Student: What is the target, and where does the binder sit on it?

Tutor: It is a YceI family protein from Brevundimonas, or possibly one domain of it. The site is a stretch of strands flanked by helices and loops. The first strand of an 85-residue minibinder pairs with a target strand on either side, while its helices rest on the neighbouring surface. The structures and all effects on binding are computed, not measured.

Student: Here is the target sequence: MRAFGANHAGRFGDWSGDIRFDPELPEQARVAITVRAASLRMDQTALTNRATGPAFLDTTTHPEIRFQLRSLESLAPDRFTARADVTVKGRTRPVVFPVTLRVQGDTAQMTGGFSLDRGAYDIGTSGPWNGMIARQVRVDVSLATRRA

And the starting binder, our current lead: VKANISFTIGGDAMKIFKLLLEIEREMKEKKTLGNFKLFKKLFRERLEAMRAAGEIKNFPDVEKMTRDDKRELLRDAREFVGEEQ

This is the structural model for those sequences.
């Protein structure tokens, strides 16, 4: 009956990017996404205020979060391994993660996810919250596009 | 192009915030509110007890905690717990 290990979710509302993907030529994919860090909204206002503040994302100093795809390797027609660089708080670290493609008619949906070590980006590491939240942050991304 | 970018982070912040408010209330009642060493002792001991009981997994390094850290966490606890109500 005890609530233990509660999860908190957040979403970024503002982003832009250059996303070019052809399912017939997946290794030619180009993905560069820039996220406005201050567009973060957590499931509680207090969490939003803390997460965007100086000890965490410090969105005033670091207004952008970037994702740059480096390679997309085909494992199967609908499954890939993505390698990308993620930049948060001015620090860039690589991620490697699986991506699933689903094509229905003229639409293609790519879904994937990875875990980030918030310590590698100095997110919440210098204050009292550090021990109250998990070191690993799960990121989930879903992209949908239409064929020309 | 449509995109959803979301993340999930786990933790025991609500339980720890409630503990912080409980300790503050007890120390105010016993007129020991200014005793930072006692605060750290109570906080550490109860965090260890909660971990041993399986109620939390990780908790802050209380020994490195400053008075400013305490003040910040209590402010957050009041806001976070109050928002839940």
């Amino acid at each position: 009956m005890r609530a233990f290990g509660a999860n908190h979710a957040g979403r970024f509302g503002d982003w832009s990017g250059d996303i070019r993907f052809d399912p017939e030529l997946p290794e030619q994919a180009r993905v560069a996404i820039t996220v406005r860090a201050a567009s973060l909204r957590m499931d509680q206002t207090a969490l939003t205020n803390r997460a965007t503040g100086p000890a965490f994302l410090d969105t005033t100093t670091h207004p952008e979060i970037r994702f740059q795809l480096r390679s997309l390797e085909s494992l199967a027609p609908d499954r890939f391994t993505a390698r990308a660089d993620v930049t948060v708080k001015g620090r860039t670290r690589p991620v490697v993660f699986p991506v699933t493609l689903r094509v229905q008619g003229d639409t293609a949906q790519m879904t994937g996810g990875f875990s980030l070590d918030r310590g590698a980006y100095d997110i919440g590491t210098s204050g009292p919250w550090n021990g109250m939240i998990a070191r690993q942050v799960r990121v989930d991304v879903s992209l949908a596009t239409r064929r020309a | 192009v449509k995109a959803n970018i979301s993340f999930t982070i786990g933790g025991d912040a609500m339980k720890i915030f409630k503990l912080l408010l409980e300790i503050e209330r007890e120390m105010k009642e016993k007129k020991t509110l200014g005793n930072f060493k006692l605060f750290k002792k109570l906080f550490r001991e109860r965090l260890e007890a909660m971990r041993a009981a399986g109620e939390i997994k990780n908790f802050p390094d209380v020994e490195k905690m400053t008075r400013d850290d305490k003040r910040e966490l209590l402010r957050d606890a009041r806001e976070f717990v109050g928002e839940e109500q």

What does F7G do in the binder's first strand?

Tutor: F7 makes a backbone hydrogen bond with target G10 and nestles among target F12, L40, M42, V137 and V139. With glycine, predicted binding is weaker, and no reliable pose emerges. Removing the ring probably empties a hydrophobic pocket and makes the strand more flexible.

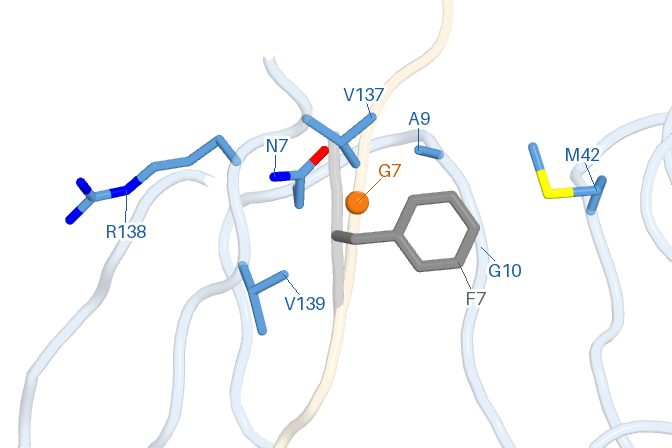
Binder F7G near target G10, M42, V137 and V139, with the old side chain gray, the new residue orange and target residues blue. Each close-up shows one of several predicted models, with close polar atoms joined by dashes; the text follows the consensus of the predictions, so the two can differ.

Student: What about D12W, in the loop after that strand?

Tutor: D12 shares a backbone hydrogen bond with target M132. This mutant is predicted to bind worse. Its placement is uncertain, so I can only suggest that a bulky indole suits this turn less well than a small polar group.

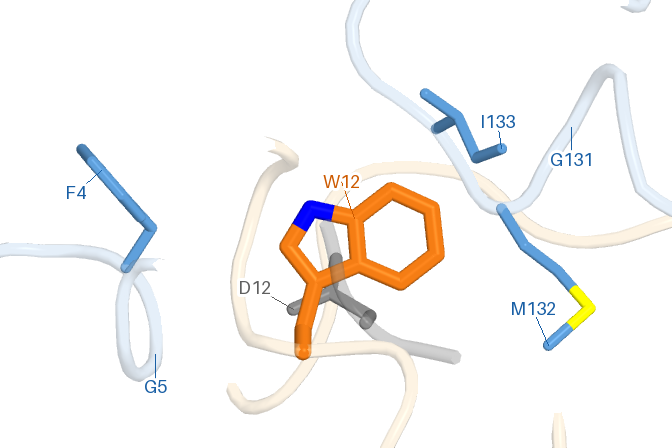
Binder D12W beside target F4, G131, M132 and I133.

Student: And T8L, back in the strand?

Tutor: T8 touches target N7 and pairs its backbone with target R138. Leucine is predicted to weaken binding, so the starting design remains the current lead. There is no dependable pose to inspect, and the cause is unclear.

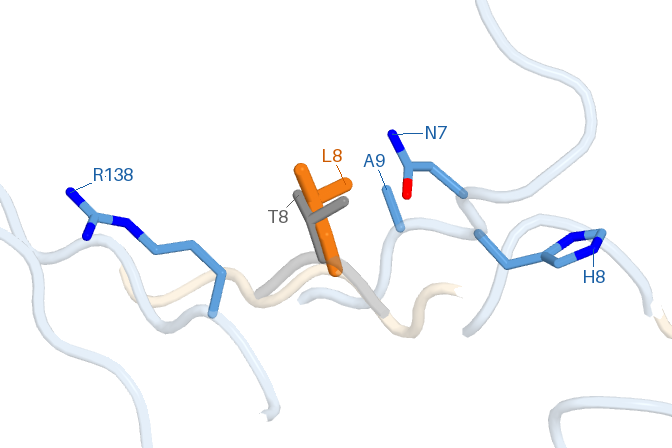
Binder T8L with target N7, H8, A9 and R138.

Student: How does N58Y fare?

Tutor: N58, in a binder loop, only grazes target G131. Predicted binding is greatly improved, and this mutant becomes the current lead. The tyrosine lies against target M132, I133 and A134, and its broad ring probably covers hydrophobic surface that asparagine leaves open. Elsewhere, binder T8 gains contact with target A9 and binder I9 with target A134, while binder D12 loses its backbone bond and binder E79 eases away from target A46.

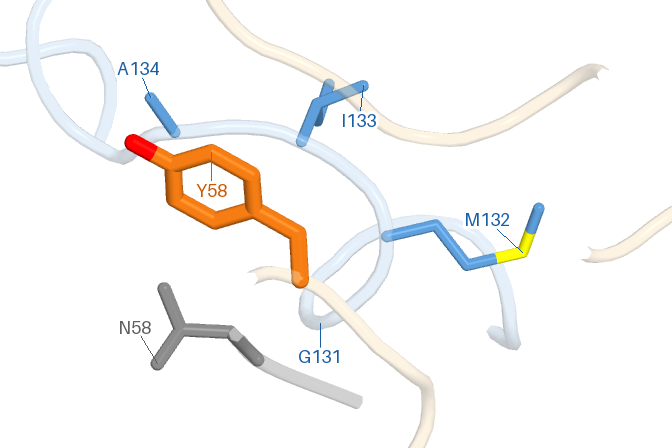
Binder N58Y alongside target G131, M132, I133 and A134.

Student: With Y58 in place, what does T8Q do?

Tutor: T8 now rests against target A9 and still pairs with target R138. Predicted binding is essentially unchanged, so threonine stays. Glutamine keeps the backbone bond but gives up the A9 contact, suggesting that this contact contributes little.

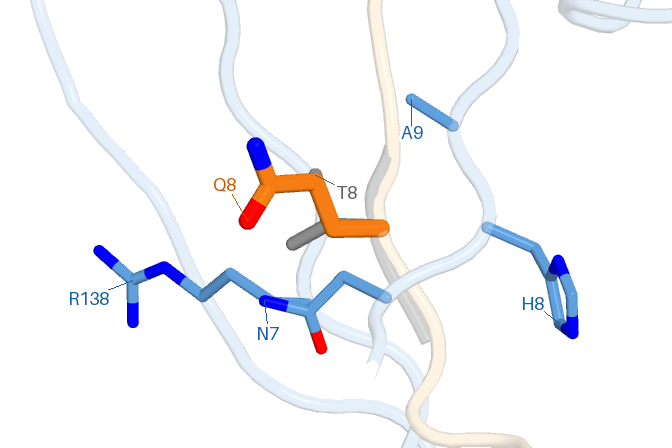
Binder T8Q with target N7, H8, A9 and R138.

Student: What about A3V, earlier in the strand?

Tutor: A3 leans on target W15. The mutation is predicted to be neutral and is not kept. Valine touches the same tryptophan, but binder I5 loses its own contact with it, and the backbone of binder G11 gains a hydrogen bond to target H8. The extra bulk seems only to redistribute contacts.

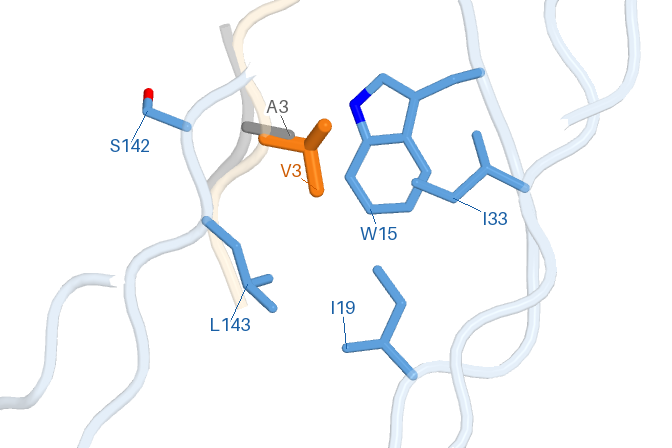
Binder A3V near target W15, I19 and L143.

Student: And T8D?

Tutor: T8 again starts out against target A9, paired with target R138. Predicted binding is much weaker. The pose shifts: D8 pairs with target A134, and binder K2 moves from target A144 to S142, the former partner of binder N4. The strand appears to slip out of register. Since glutamine is tolerated and leucine is not, this position may prefer an uncharged polar residue, although leucine appears only in the design without Y58.

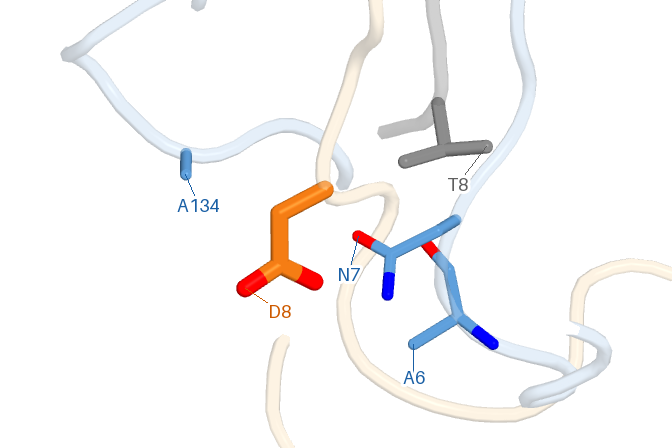
Binder T8D near target A6, N7 and A134, with the old binder overlaid on the new pose.

Student: What happens with G11D?

Tutor: G11, in the loop just past the strand, forms a backbone hydrogen bond with target A6. Aspartate is predicted to be strongly deleterious, and the binder has no trustworthy placement. The turn may need backbone angles that favor glycine, or may lack room for a charged side chain.

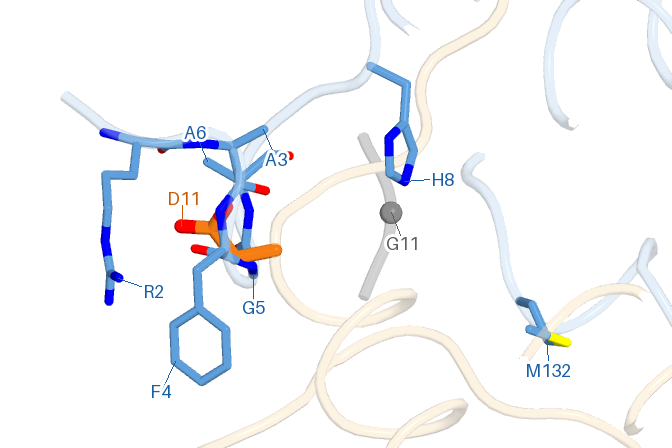
Binder G11D overlaid on the earlier design's pose, near target F4, A6, H8 and M132.

Student: How about S6P, in the middle of the strand?

Tutor: S6 pairs its backbone with target D140. Predicted binding is reduced. Proline keeps a bond to D140, and new contacts form with target R11, but binder K2 and N4 lose their backbone bonds to target A144 and S142. Proline lacks an amide hydrogen and constrains the backbone, which plausibly pries the start of the strand loose.

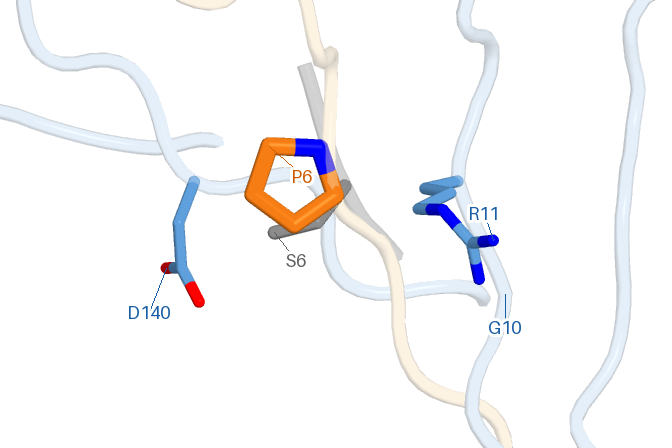
Binder S6P with target G10, R11 and D140.

Student: What does E79Y do in the binder's third helix?

Tutor: E79 only brushes target A46. The mutant is predicted to bind worse. Tyrosine does settle against A46, so the contacts do not explain the result. More contact need not mean a better interface.

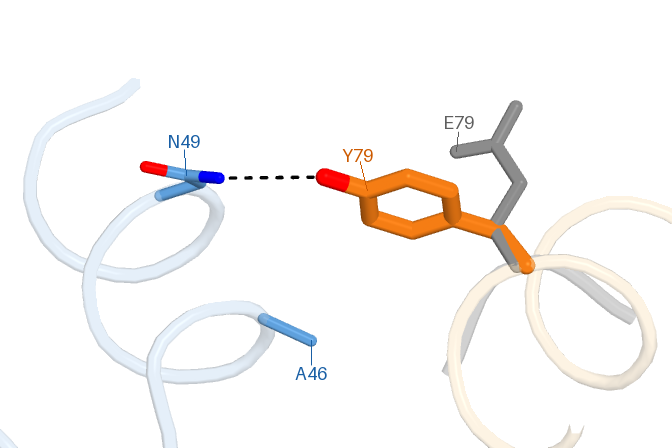
Binder E79Y near target A46 and N49, with the old binder overlaid on the new pose.

Student: And E72A, in the same helix?

Tutor: E72 forms a salt bridge with target R50 and touches target P128. Predicted binding is about the same, and the current lead keeps its glutamate. Alanine makes no lasting contact with the target. The bridge may be worth little once the cost of shedding water is paid, or binder D76, which also pairs with R50, may suffice.

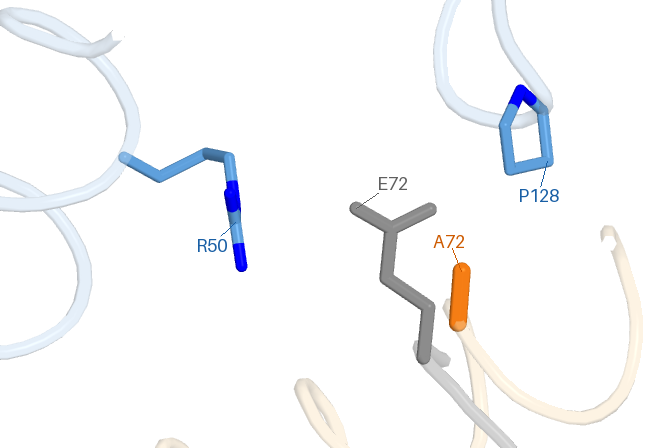
Binder E72A with target R50 and P128.

Student: What about F80V, further along that helix?

Tutor: F80 lies against target Q44 and L47. Valine is predicted to strengthen binding, so it joins Y58 in the current lead. V80 keeps the L47 contact and its backbone hydrogen-bonds to Q44, while binder F7 gains contact with target A9. A smaller hydrophobic side chain may let the helix seat more comfortably.

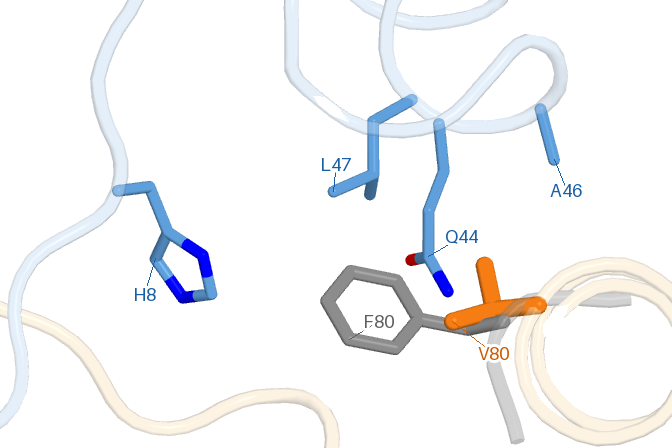
Binder F80V among target H8, Q44, A46 and L47.

Student: How does I9E fare in the strand?

Tutor: I9 pairs its backbone with target H8 and fits against that residue and target I133, A134 and V137. Predicted binding is sharply reduced, with no well-defined pose. Glutamate would put a charge in a largely hydrophobic recess, which is probably costly.

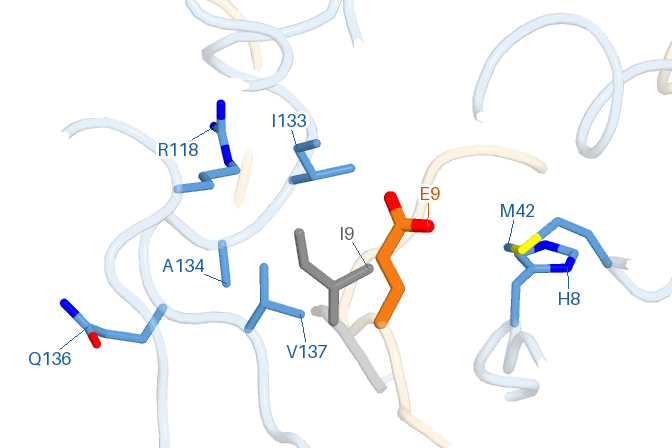
Binder I9E among target H8, I133, A134 and V137.

Student: And A13R, in the binder's first helix?

Tutor: A13 sits against target W129. This mutation is predicted to be deleterious. Arginine keeps that contact, reaches target L47 and hydrogen-bonds to target H8, but binder F7 loses contact with target A9. Fitting a long, charged side chain here may cost more than its new contacts repay.

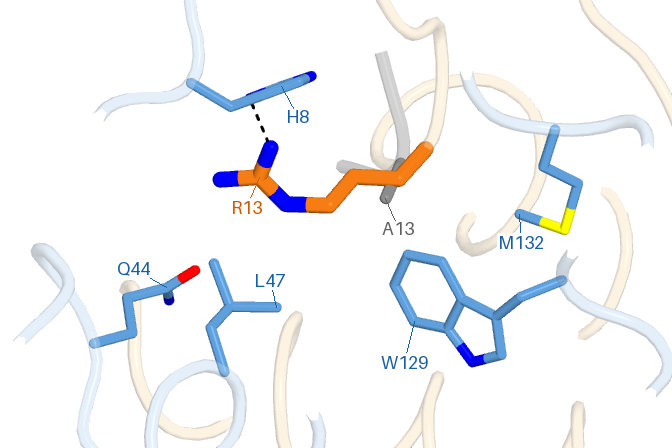
Binder A13R with target H8, L47 and W129.

Student: What does V1M do at the binder's N-terminus?

Tutor: V1 touches target W15. Predicted binding is stronger, and M1 is carried forward with Y58 and V80. Methionine retains W15 and extends to target I19 and T145, so its longer, flexible side chain probably covers surface beyond valine's reach.

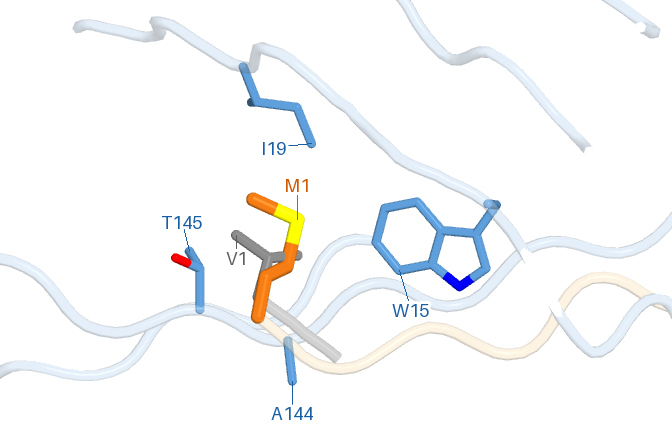
Binder V1M with target W15, I19, A144 and T145.

Student: What about L73Q, in the third helix?

Tutor: L73 presses against target P128 and M132. The mutant is predicted to bind far worse, and its position on the target is unresolved. Leucine likely anchors the helix on this nonpolar patch, where a polar amide is a poor substitute.

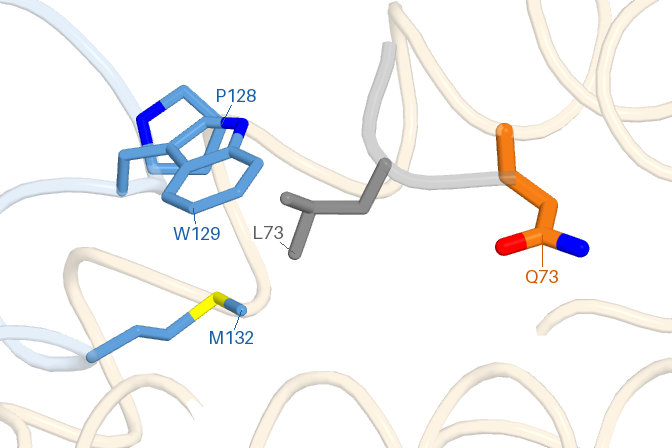
Binder L73Q overlaid on the earlier design's pose, beside target P128, W129 and M132.

Student: And A13Q?

Tutor: In the current lead, A13 touches target W129 and its backbone hydrogen-bonds to target H8. Predicted binding is weaker, so alanine stays. Glutamine bonds to H8 and contacts W129 and target M132. The strand's contacts also change: binder F7 and T8 lose target A9, and binder I9 no longer rests against target H8. As with arginine, a larger side chain seems to disturb the neighbouring strand.

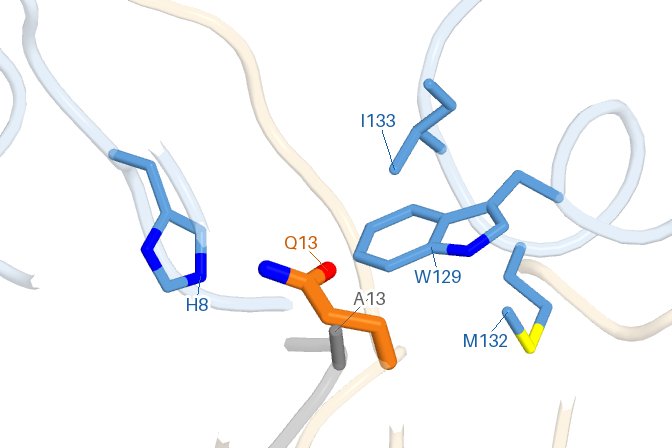
Binder A13Q with target H8, W129, M132 and I133.

Student: Which design comes out best overall?

Tutor: The one carrying V1M, N58Y and F80V. It is predicted to bind far better than the start, and its interface is modelled with confidence. Its sequence is: MKANISFTIGGDAMKIFKLLLEIEREMKEKKTLGNFKLFKKLFRERLEAMRAAGEIKYFPDVEKMTRDDKRELLRDAREVVGEEQ

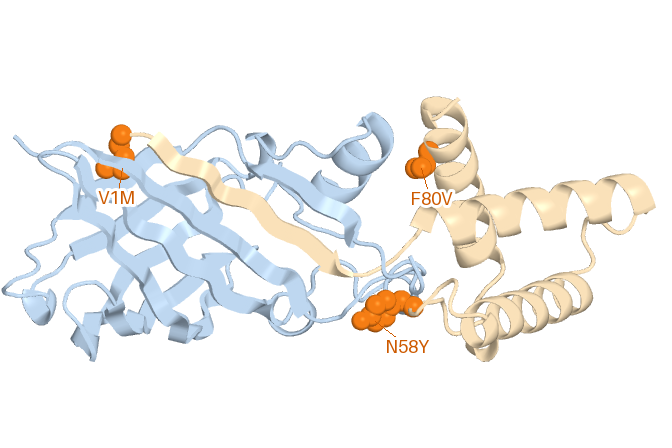
The whole final complex, with the target pale blue, the binder pale orange and the side chains of binder M1, Y58 and V80 as orange spheres.

Student: So what does this target want from a binder?

Tutor: The predictions favor a binder strand held in register between two target strands, pairing with target H8, G10 and F12 on one side and R138, D140, S142 and A144 on the other. That strand does best with hydrophobic anchors at binder F7 and I9, an uncharged polar residue at position 8 and no proline at 6. Just beyond it, the predictions favor keeping glycine at 11, aspartate rather than tryptophan at 12, and a small alanine at 13.

Around the strand, they favor nonpolar side chains sized to each patch. Binder Y58 covers target M132, I133 and A134, binder L73 meets target P128 and M132, and binder M1 reaches across target W15 and I19. At binder position 80, compact valine suits target L47 better than phenylalanine, while the salt bridge from binder E72 appears dispensable.

The binder mutations most worth avoiding, given their large predicted losses, put a negative charge at 8, 9 or 11, or a polar residue at 73. Extra bulk at 13 or 79 is also disfavored, even though it adds contacts.